Editing a nanobody against a bacterial thioredoxin

The target is a thioredoxin from Betaproteobacteria: MPPSPRPFSVICLCAEWCPTCREYQFVFRQVGQAFPNLRFRWLDIEIDTEAVGDLDIENFPTLLIHRESSVLFYGVMRPMTENLVRLLEHISGFSTAECHDYIRASSMHRQWQTSPEIRHLVELISRDDK

The starting binder is a nanobody: QVQLQESGGGLVQAGGSLRLSCAASGSISSDSEFGWYRQAPGKEREFVAGISSAGGAAYADSVKGRFTISRDNAKNTVYLQMNSLKPEDTAVYYCAVSWYDRTKYGLIIVDGDEYWGQGTQVTVSS

Predicted structure:
């Protein structure tokens, strides 16, 4: 039988000492309930240090969204439910071809694909998800 | 097994206040989050307020500034203080507890890691 389709992974990078992060963790669950086919993962920058590695996280919450090896979003997200919902409505239905076009759509999107720090995280998470 | 019992619902005039309680029995993970949800007739259930294991609170935009969630760990109870009530707040209010699962790299949401109460009716008359 063919393998199951791999869903998009939605990763939030945060810290428990940050009040915004403590509030956002529940927002993150609420969005996860609205998108049950996507994998929602929460990384604490002080606990999950192997995965976070050398990522330069200046503000919280920071999101990384990927489908397999393709990075569809990396950046600070304003901590409101509708912002993440709108983003996921836009990208979660992409075909392989649409995803391929999207990750090349701008210099910023292309940089996400080659950043060693982002690649490190995506590769670790992808192996753990198997 | 966790069982949740909501109380404190009832009929109140617009502008009034109610305090909902949700008492939990059984073993509760230290990583558990509590939430209040509501469902009005003919509508889908919607998130109202939540409180994380670390005590951080989140609110739906429609209730922010009017509702306050809190937890009393000694009593294993979560509260929802509802002020400045409006007729559109009329619904059955449900308490839920849920948790993230720890993996090698971070916490994940797993479907089915939750328990729900039976609900308590709140009716706000104009």
């Amino acid at each position: 039988m063919p393998p199951s389709p791999r869903p998009f992974s939605v990763i939030c990078l945060c810290a428990e000492w940050c009040p915004t992060c403590r509030e956002y963790q529940f927002v993150f669950r609420q969005v996860g309930q609205a998108f049950p086919n996507l994998r929602f993962r929460w990384l604490d920058i002080e606990i999950d240090t192997e995965a976070v590695g050398d990522l330069d996280i200046e503000n919280f919450p920071t999101l990384l969204i990927h489908r397999e090896s393709s990075v569809l979003f990396y950046g600070v997200m304003r901590p409101m439910t509708e912002n993440l919902v709108r983003l996921l409505e836009h990208i979660s239905g992409f075909s392989t071809a649409e995803c391929h076009d999207y990750i090349r759509a701008s210099s910023m999107h292309r940089q996400w694909q080659t950043s060693p720090e982002i690649r490190h995280l995506v590769e670790l998470i992808s192996r753990d998800d198997k | 097994q966790v069982q949740l019992q909501e109380s404190g619902g009832g009929l109140v005039q617009a502008g009034g206040s109610l305090r909902l309680s949700c008492a939990a029995s059984g073993s509760i993970s230290s990583d558990s989050e509590f939430g209040w949800y509501r469902q009005a007739p003919g509508k889908e259930r919607e998130f109202v307020a939540g409180i994380s294991s670390a005590g951080g609170a989140a609110y739906a935009d429609s209730v922010k500034g009017r509702f306050t969630i809190s937890r009393d760990n000694a009593k294993n109870t979560v509260y929802l203080q509802m002020n400045s009530l409006k007729p559109e707040d009329t619904a059955v209010y449900y308490c839920a507890v849920s948790w993230y699962d720890r993996t090698k790299y971070g916490l994940i949401i797993v479907d089915g890691d939750e328990y729900w109460g039976q609900g308590t009716q709140v009716t706000v008359s104009s």

The site spans a target helix carrying Q25, F26 and R29, a strand running through F40, R41 and W42, and a neighboring surface that includes D48, E50 and L124. The binder meets it with its CDR loops and some framework. Residues are numbered sequentially along each chain, without an antibody numbering scheme. All structures and outcomes here are predictions, and none has been checked by experiment. Each candidate is compared with the baseline, the best design up to that point.

The first candidate is G106→W in CDR3, where the glycine backbone hydrogen-bonds to target D48. The edit is computed to be strongly unfavorable, and no reliable binding pose emerges. The loop probably lacks room for an indole ring here, or needs a backbone shape that glycine allows.

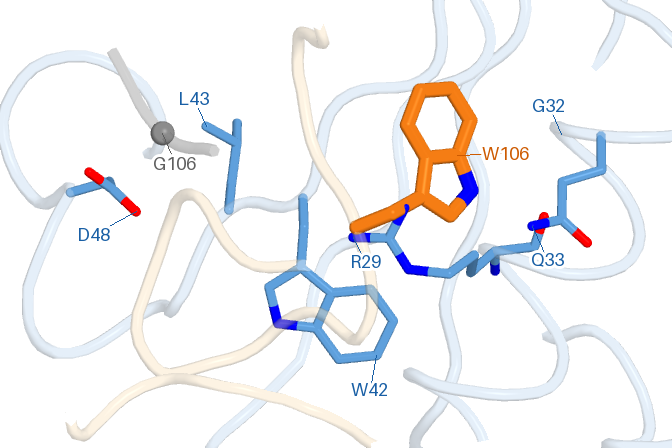
G106→W overlaid on the baseline pose near target W42, L43 and D48, with the old residue gray, the new one orange and target residues blue. The close-ups each come from a single predicted structure, whose polar contacts are dashed; a bond that most other predictions lack is treated as absent in the text.

Y100→D replaces a CDR3 tyrosine that lies against target Q25 and R29 and hydrogen-bonds to their backbone. It is computed to be unfavorable. Aspartate forms a salt bridge with R29 but gives up the ring's contacts, and binder S98 no longer rests on R29. Covering this helix seems to be worth more than pairing with its charge.

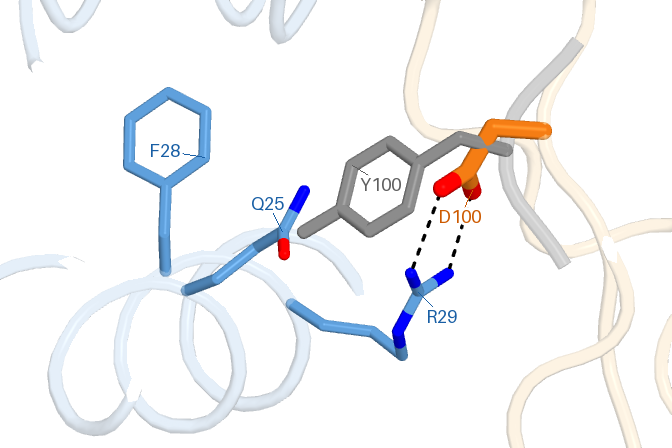
Y100→D beside target Q25, F28 and R29.

In CDR1, E33 touches target F26 and forms a salt bridge with target R29. The edit E33→L is computed to be favorable and enters the baseline. Leucine lies against both Q25 and F26, while the backbone of binder D113 picks up a hydrogen bond to R29. A nonpolar side chain probably suits the phenylalanine ring better than a carboxylate, which is costly to strip of water.

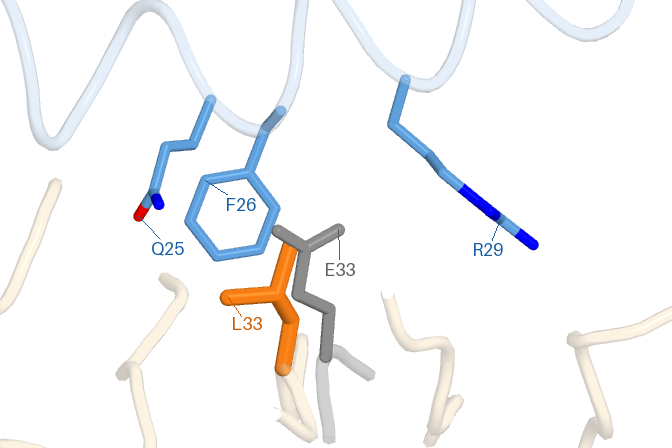
E33→L with target Q25, F26 and R29.

Next comes I109→V, at a CDR3 residue that contacts target R29 and F40 and pairs with the F40 backbone. The result is computed to be neutral, so the baseline stands. Valine keeps these interactions and adds target G32, although binder L33 slips off Q25. Both side chains are beta-branched and suit an extended backbone, which may make them interchangeable.

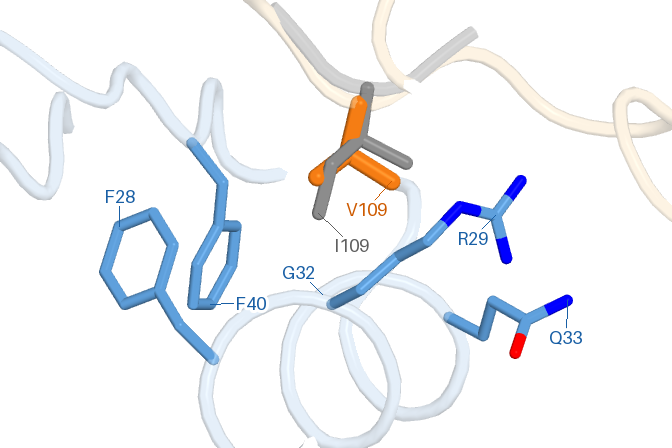
I109→V among target R29, G32 and F40.

I108→T alters the neighboring residue, which rests on target R39 and R41. This too is computed to be neutral and is not kept. Threonine retains only R41, suggesting that the R39 contact contributes little.

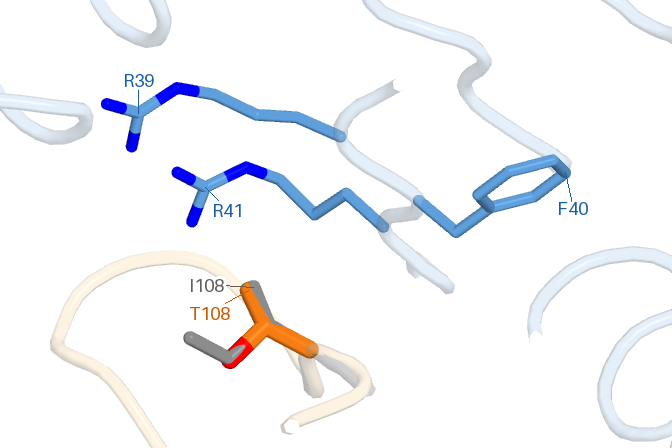
I108→T beside target R39, F40 and R41.

S52 in CDR2 only grazes target E16 and Q25. With S52→N, the computed interface is essentially as good as before, and serine stays. Asparagine hydrogen-bonds to E16, but such a bond may simply replace one with water.

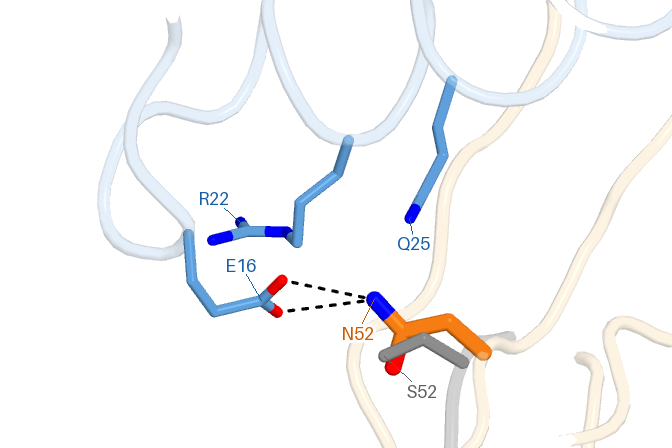
S52→N near target E16, R22 and Q25.

D113→Y changes a CDR3 residue whose backbone hydrogen-bonds to target R29. The edit is computed to be neutral and is set aside. Tyrosine makes the same backbone bond and adds nothing, so the side chain appears to matter little.

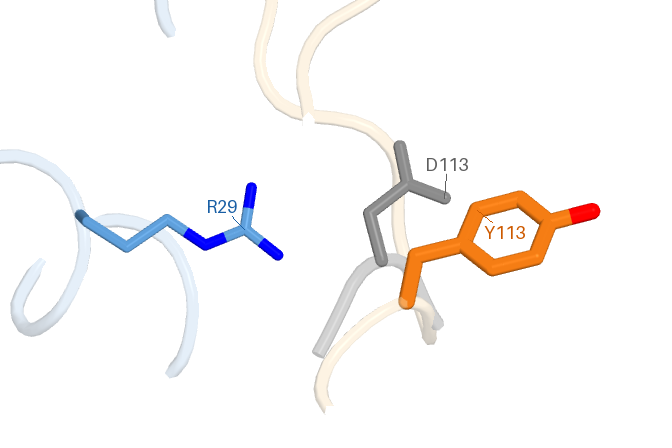
D113→Y with target R29.

At the start of CDR2, G50→M adds a side chain where glycine lightly brushes target F26. This candidate is computed to be unfavorable. Methionine reaches F26, while binder L33 loses target Q25. The added bulk may crowd a region that leucine already serves, so a new contact need not be a gain.

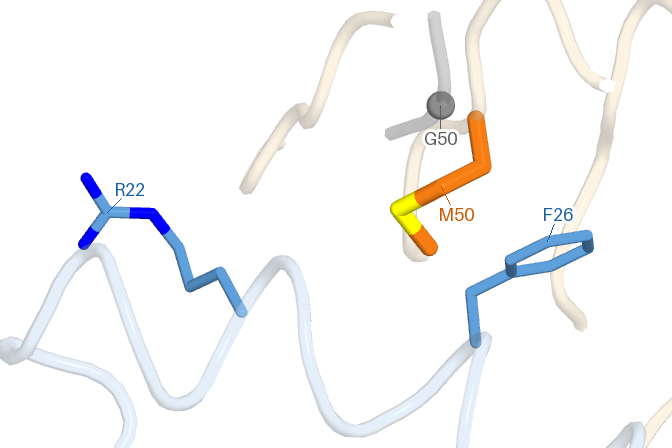
G50→M near target R22 and F26.

L33→I swaps the leucine on target Q25 and F26 for its isomer. The swap is computed to be unfavorable. Isoleucine holds F26 alone. Losing Q25 cannot be the whole explanation, since I109→V tolerates that loss, but branching nearer the backbone may give a poorer fit against the helix.

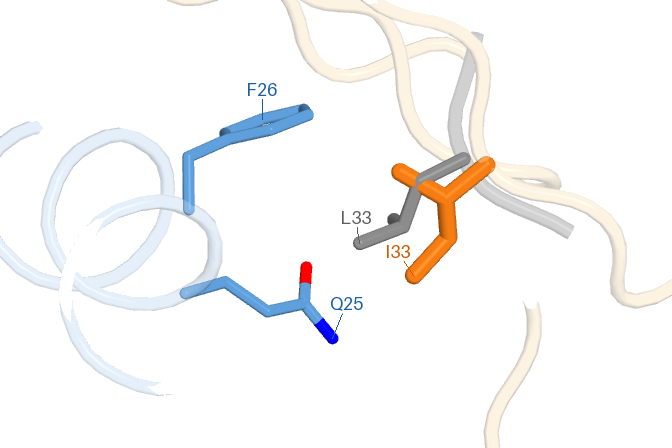
L33→I beside target Q25 and F26.

Y105 in CDR3 nestles among target E50, A51, L124, I125 and D128, hydrogen-bonding to E50 and, through its backbone, to target R41. Replacing it, Y105→Q, is computed to be strongly unfavorable. Glutamine keeps the R41 bond and gains a backbone bond to D128, but of the surrounding cluster it touches only D128. The site apparently needs a broad ring to cover its nonpolar residues, probably helped by a hydroxyl that can reach E50.

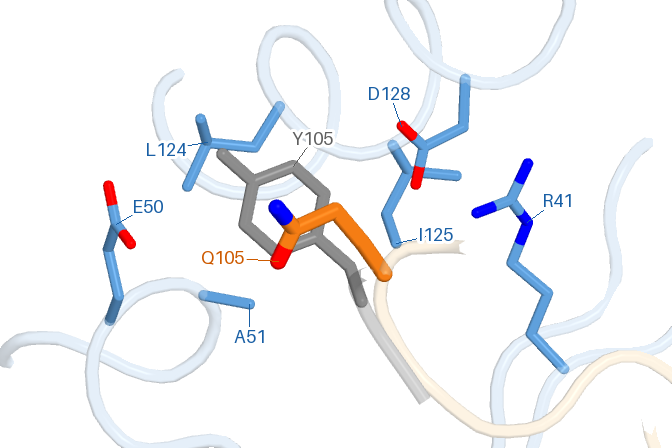
Y105→Q among target E50, A51, L124, I125 and D128.

W99→Q changes a CDR3 tryptophan whose only contact is a backbone hydrogen bond to target R29. Computed to be favorable, it joins L33 in the baseline. The bond persists, binder A54 now meets target E16, and binder Y100 loses its bond to the Q25 backbone. These contacts do not clearly explain the gain, which may come from how the loop settles.

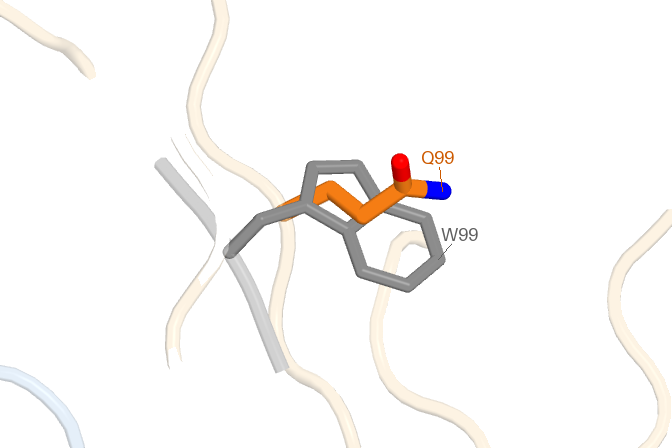
W99→Q, with no target residue close enough to be drawn.

A58 in CDR2 sits against target E23 and F26, and the next candidate is A58→K. It is computed to be strongly unfavorable. Lysine touches F26 but forms no salt bridge with E23. Binder F47 loses F26, and binder S52 and G56 lose the hydrogen bonds they have by now made to target E16. The long, charged side chain probably displaces this part of the binder.

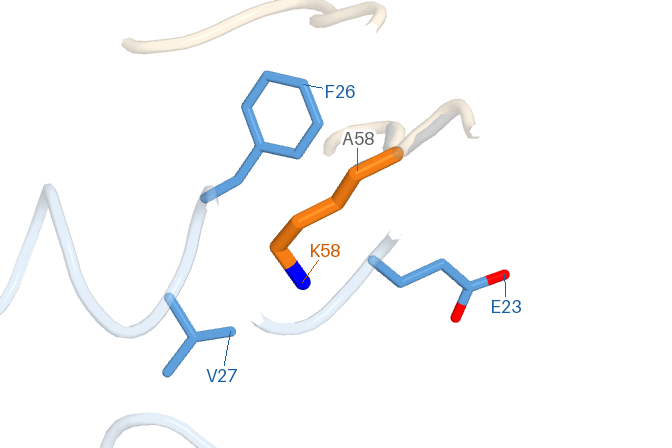
A58→K near target E23, F26 and V27, with the earlier binder overlaid on the new pose.

One candidate combines Y100→F, I108→D, I109→V and D111→P, all in CDR3. In the baseline, Y100 now only skims target Q25 and R29, I108 rests on R39 and R41, I109 holds R29 and F40, and D111 grazes P36. Together the edits are computed to be neutral, and none is adopted. F100 settles onto Q25 and R29, D108 forms salt bridges with R39 and R41, V109 adds F28 and G32, and P111 meets P36, while binder Q99 loses its bond to R29. Gains and losses may cancel, but the individual effects cannot be separated.

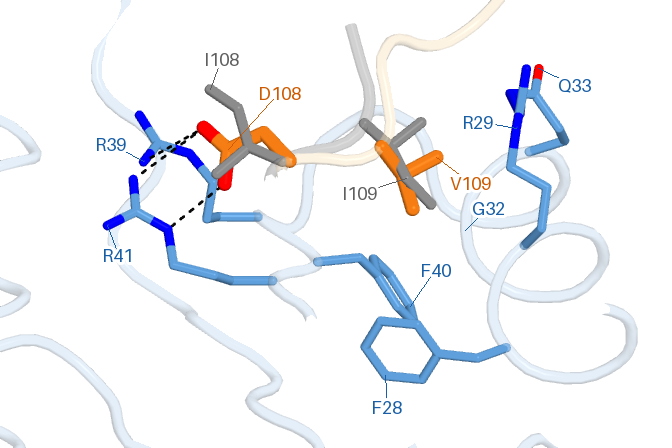
I109→V and I108→D with target R29, R39, F40 and R41.

L33→G removes the side chain lying on target Q25 and F26. The outcome is computed to be strongly unfavorable. Glycine makes no lasting contact, binder A58 leaves F26, and binder D113 loses its bond to R29. Alongside the glutamate and isoleucine results, this suggests that the position needs nonpolar bulk of a particular shape.

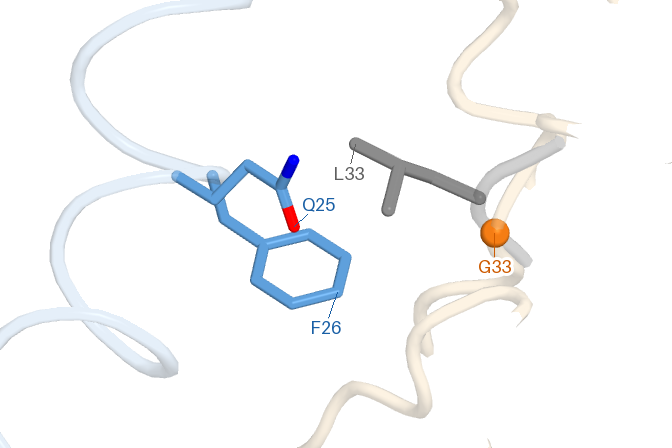
L33→G beside target Q25 and F26.

Another CDR3 set comprises Y100→W, K104→R, I109→V and E114→I. Beforehand, I109 holds target R29 and F40, while the others make only glancing contact: Y100 with target Q25 and R29, K104 with E50 and D128, and E114 with R29 and Q33. The set is computed to be favorable, and all four edits enter the baseline. W100 spreads over target Q25, F28, R29 and W42, R104 forms a salt bridge with E50, I114 lies on Q30 and Q33, and V109 keeps the isoleucine's contacts. The backbone bond to R29 passes from binder D113 to D111. Wider coverage and the new charge pair are plausible causes. Valine was neutral alone on an earlier baseline, but no single edit can be credited.

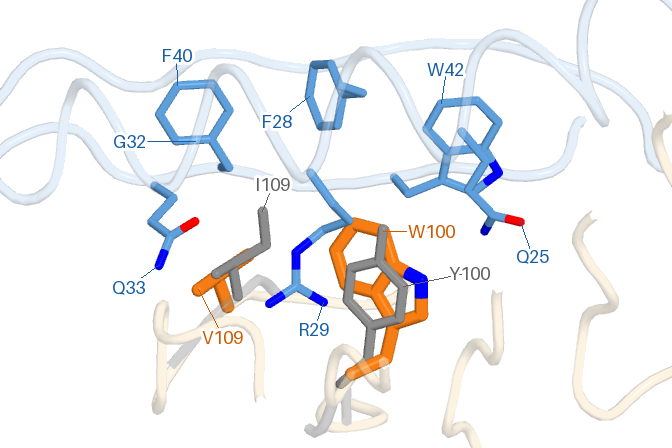
I109→V and Y100→W among target Q25, F28, R29, F40 and W42.

Q99→D returns to the glutamine whose backbone bonds to target R29. This edit is computed to be unfavorable. The bond survives, no salt bridge appears, and binder A58 shifts from target R22 to F26. Tryptophan, glutamine and aspartate all make the same bond, so their differences may arise within the binder's loop, though the contacts leave this unresolved.

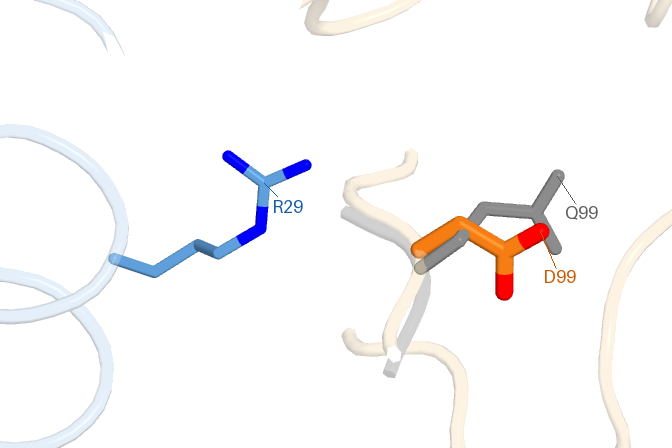
Q99→D near target R29.

G56→P in CDR2 is tried with G106→L, G112→A and D113→G in CDR3. The backbones of G56 and G106 hydrogen-bond to target E16 and D48 respectively, while G112 and D113 just brush target R29 and Q33. The combination is computed to be strongly unfavorable, with no dependable pose. Leucine at 106 is a suspect, given the tryptophan result there, and proline removes the backbone NH at 56, but neither is tested alone.

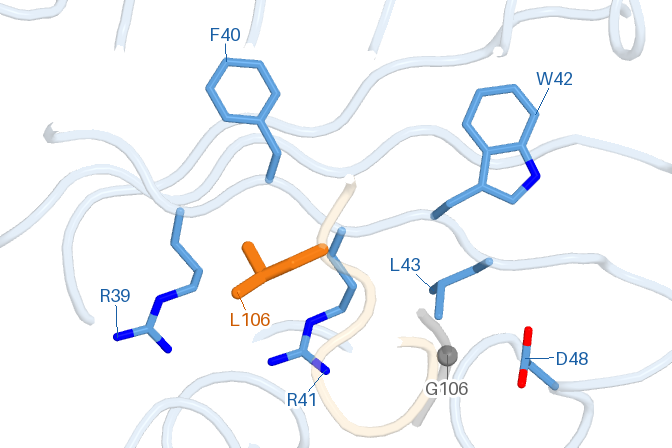
G106→L overlaid on the baseline pose near target R41, W42, L43 and D48.

The best design carries E33→L, W99→Q, Y100→W, K104→R, I109→V and E114→I. Its interface is predicted with confidence and is computed to be far more favorable than the starting one.

Its sequence is: QVQLQESGGGLVQAGGSLRLSCAASGSISSDSLFGWYRQAPGKEREFVAGISSAGGAAYADSVKGRFTISRDNAKNTVYLQMNSLKPEDTAVYYCAVSQWDRTRYGLIVVDGDIYWGQGTQVTVSS

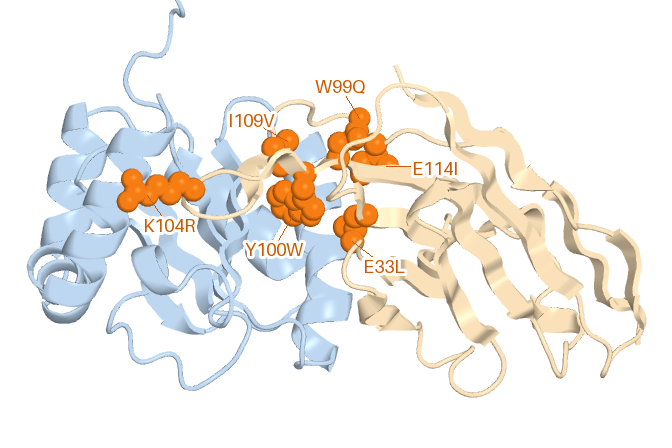
The final complex, with the target pale blue, the binder pale orange and side chains that differ from the start as orange spheres.

The predictions favor a CDR3 that pairs backbone to backbone with target F40 and W42, using isoleucine or valine at binder position 109 and leucine at 107. They favor glycine at 106 beside target D48, and tyrosine at 105 to cover target A51, L124 and I125 while bonding to E50. On the target helix, they favor leucine at binder 33 against Q25 and F26 and an aromatic ring at 100 over Q25 and R29. Glutamine is the preferred residue of those tried at 99. W100, R104 and I114 are supported only as a group, while binder positions 52, 108 and 113 tolerate the substitutions tried.

The predictions argue against bulk at binder 106, methionine at 50, lysine at 58, aspartate at 99 or 100, and giving up L33 or Y105. Despite its many charged residues, this site is modelled to reward well-fitted nonpolar side chains and backbone pairing more reliably than added salt bridges.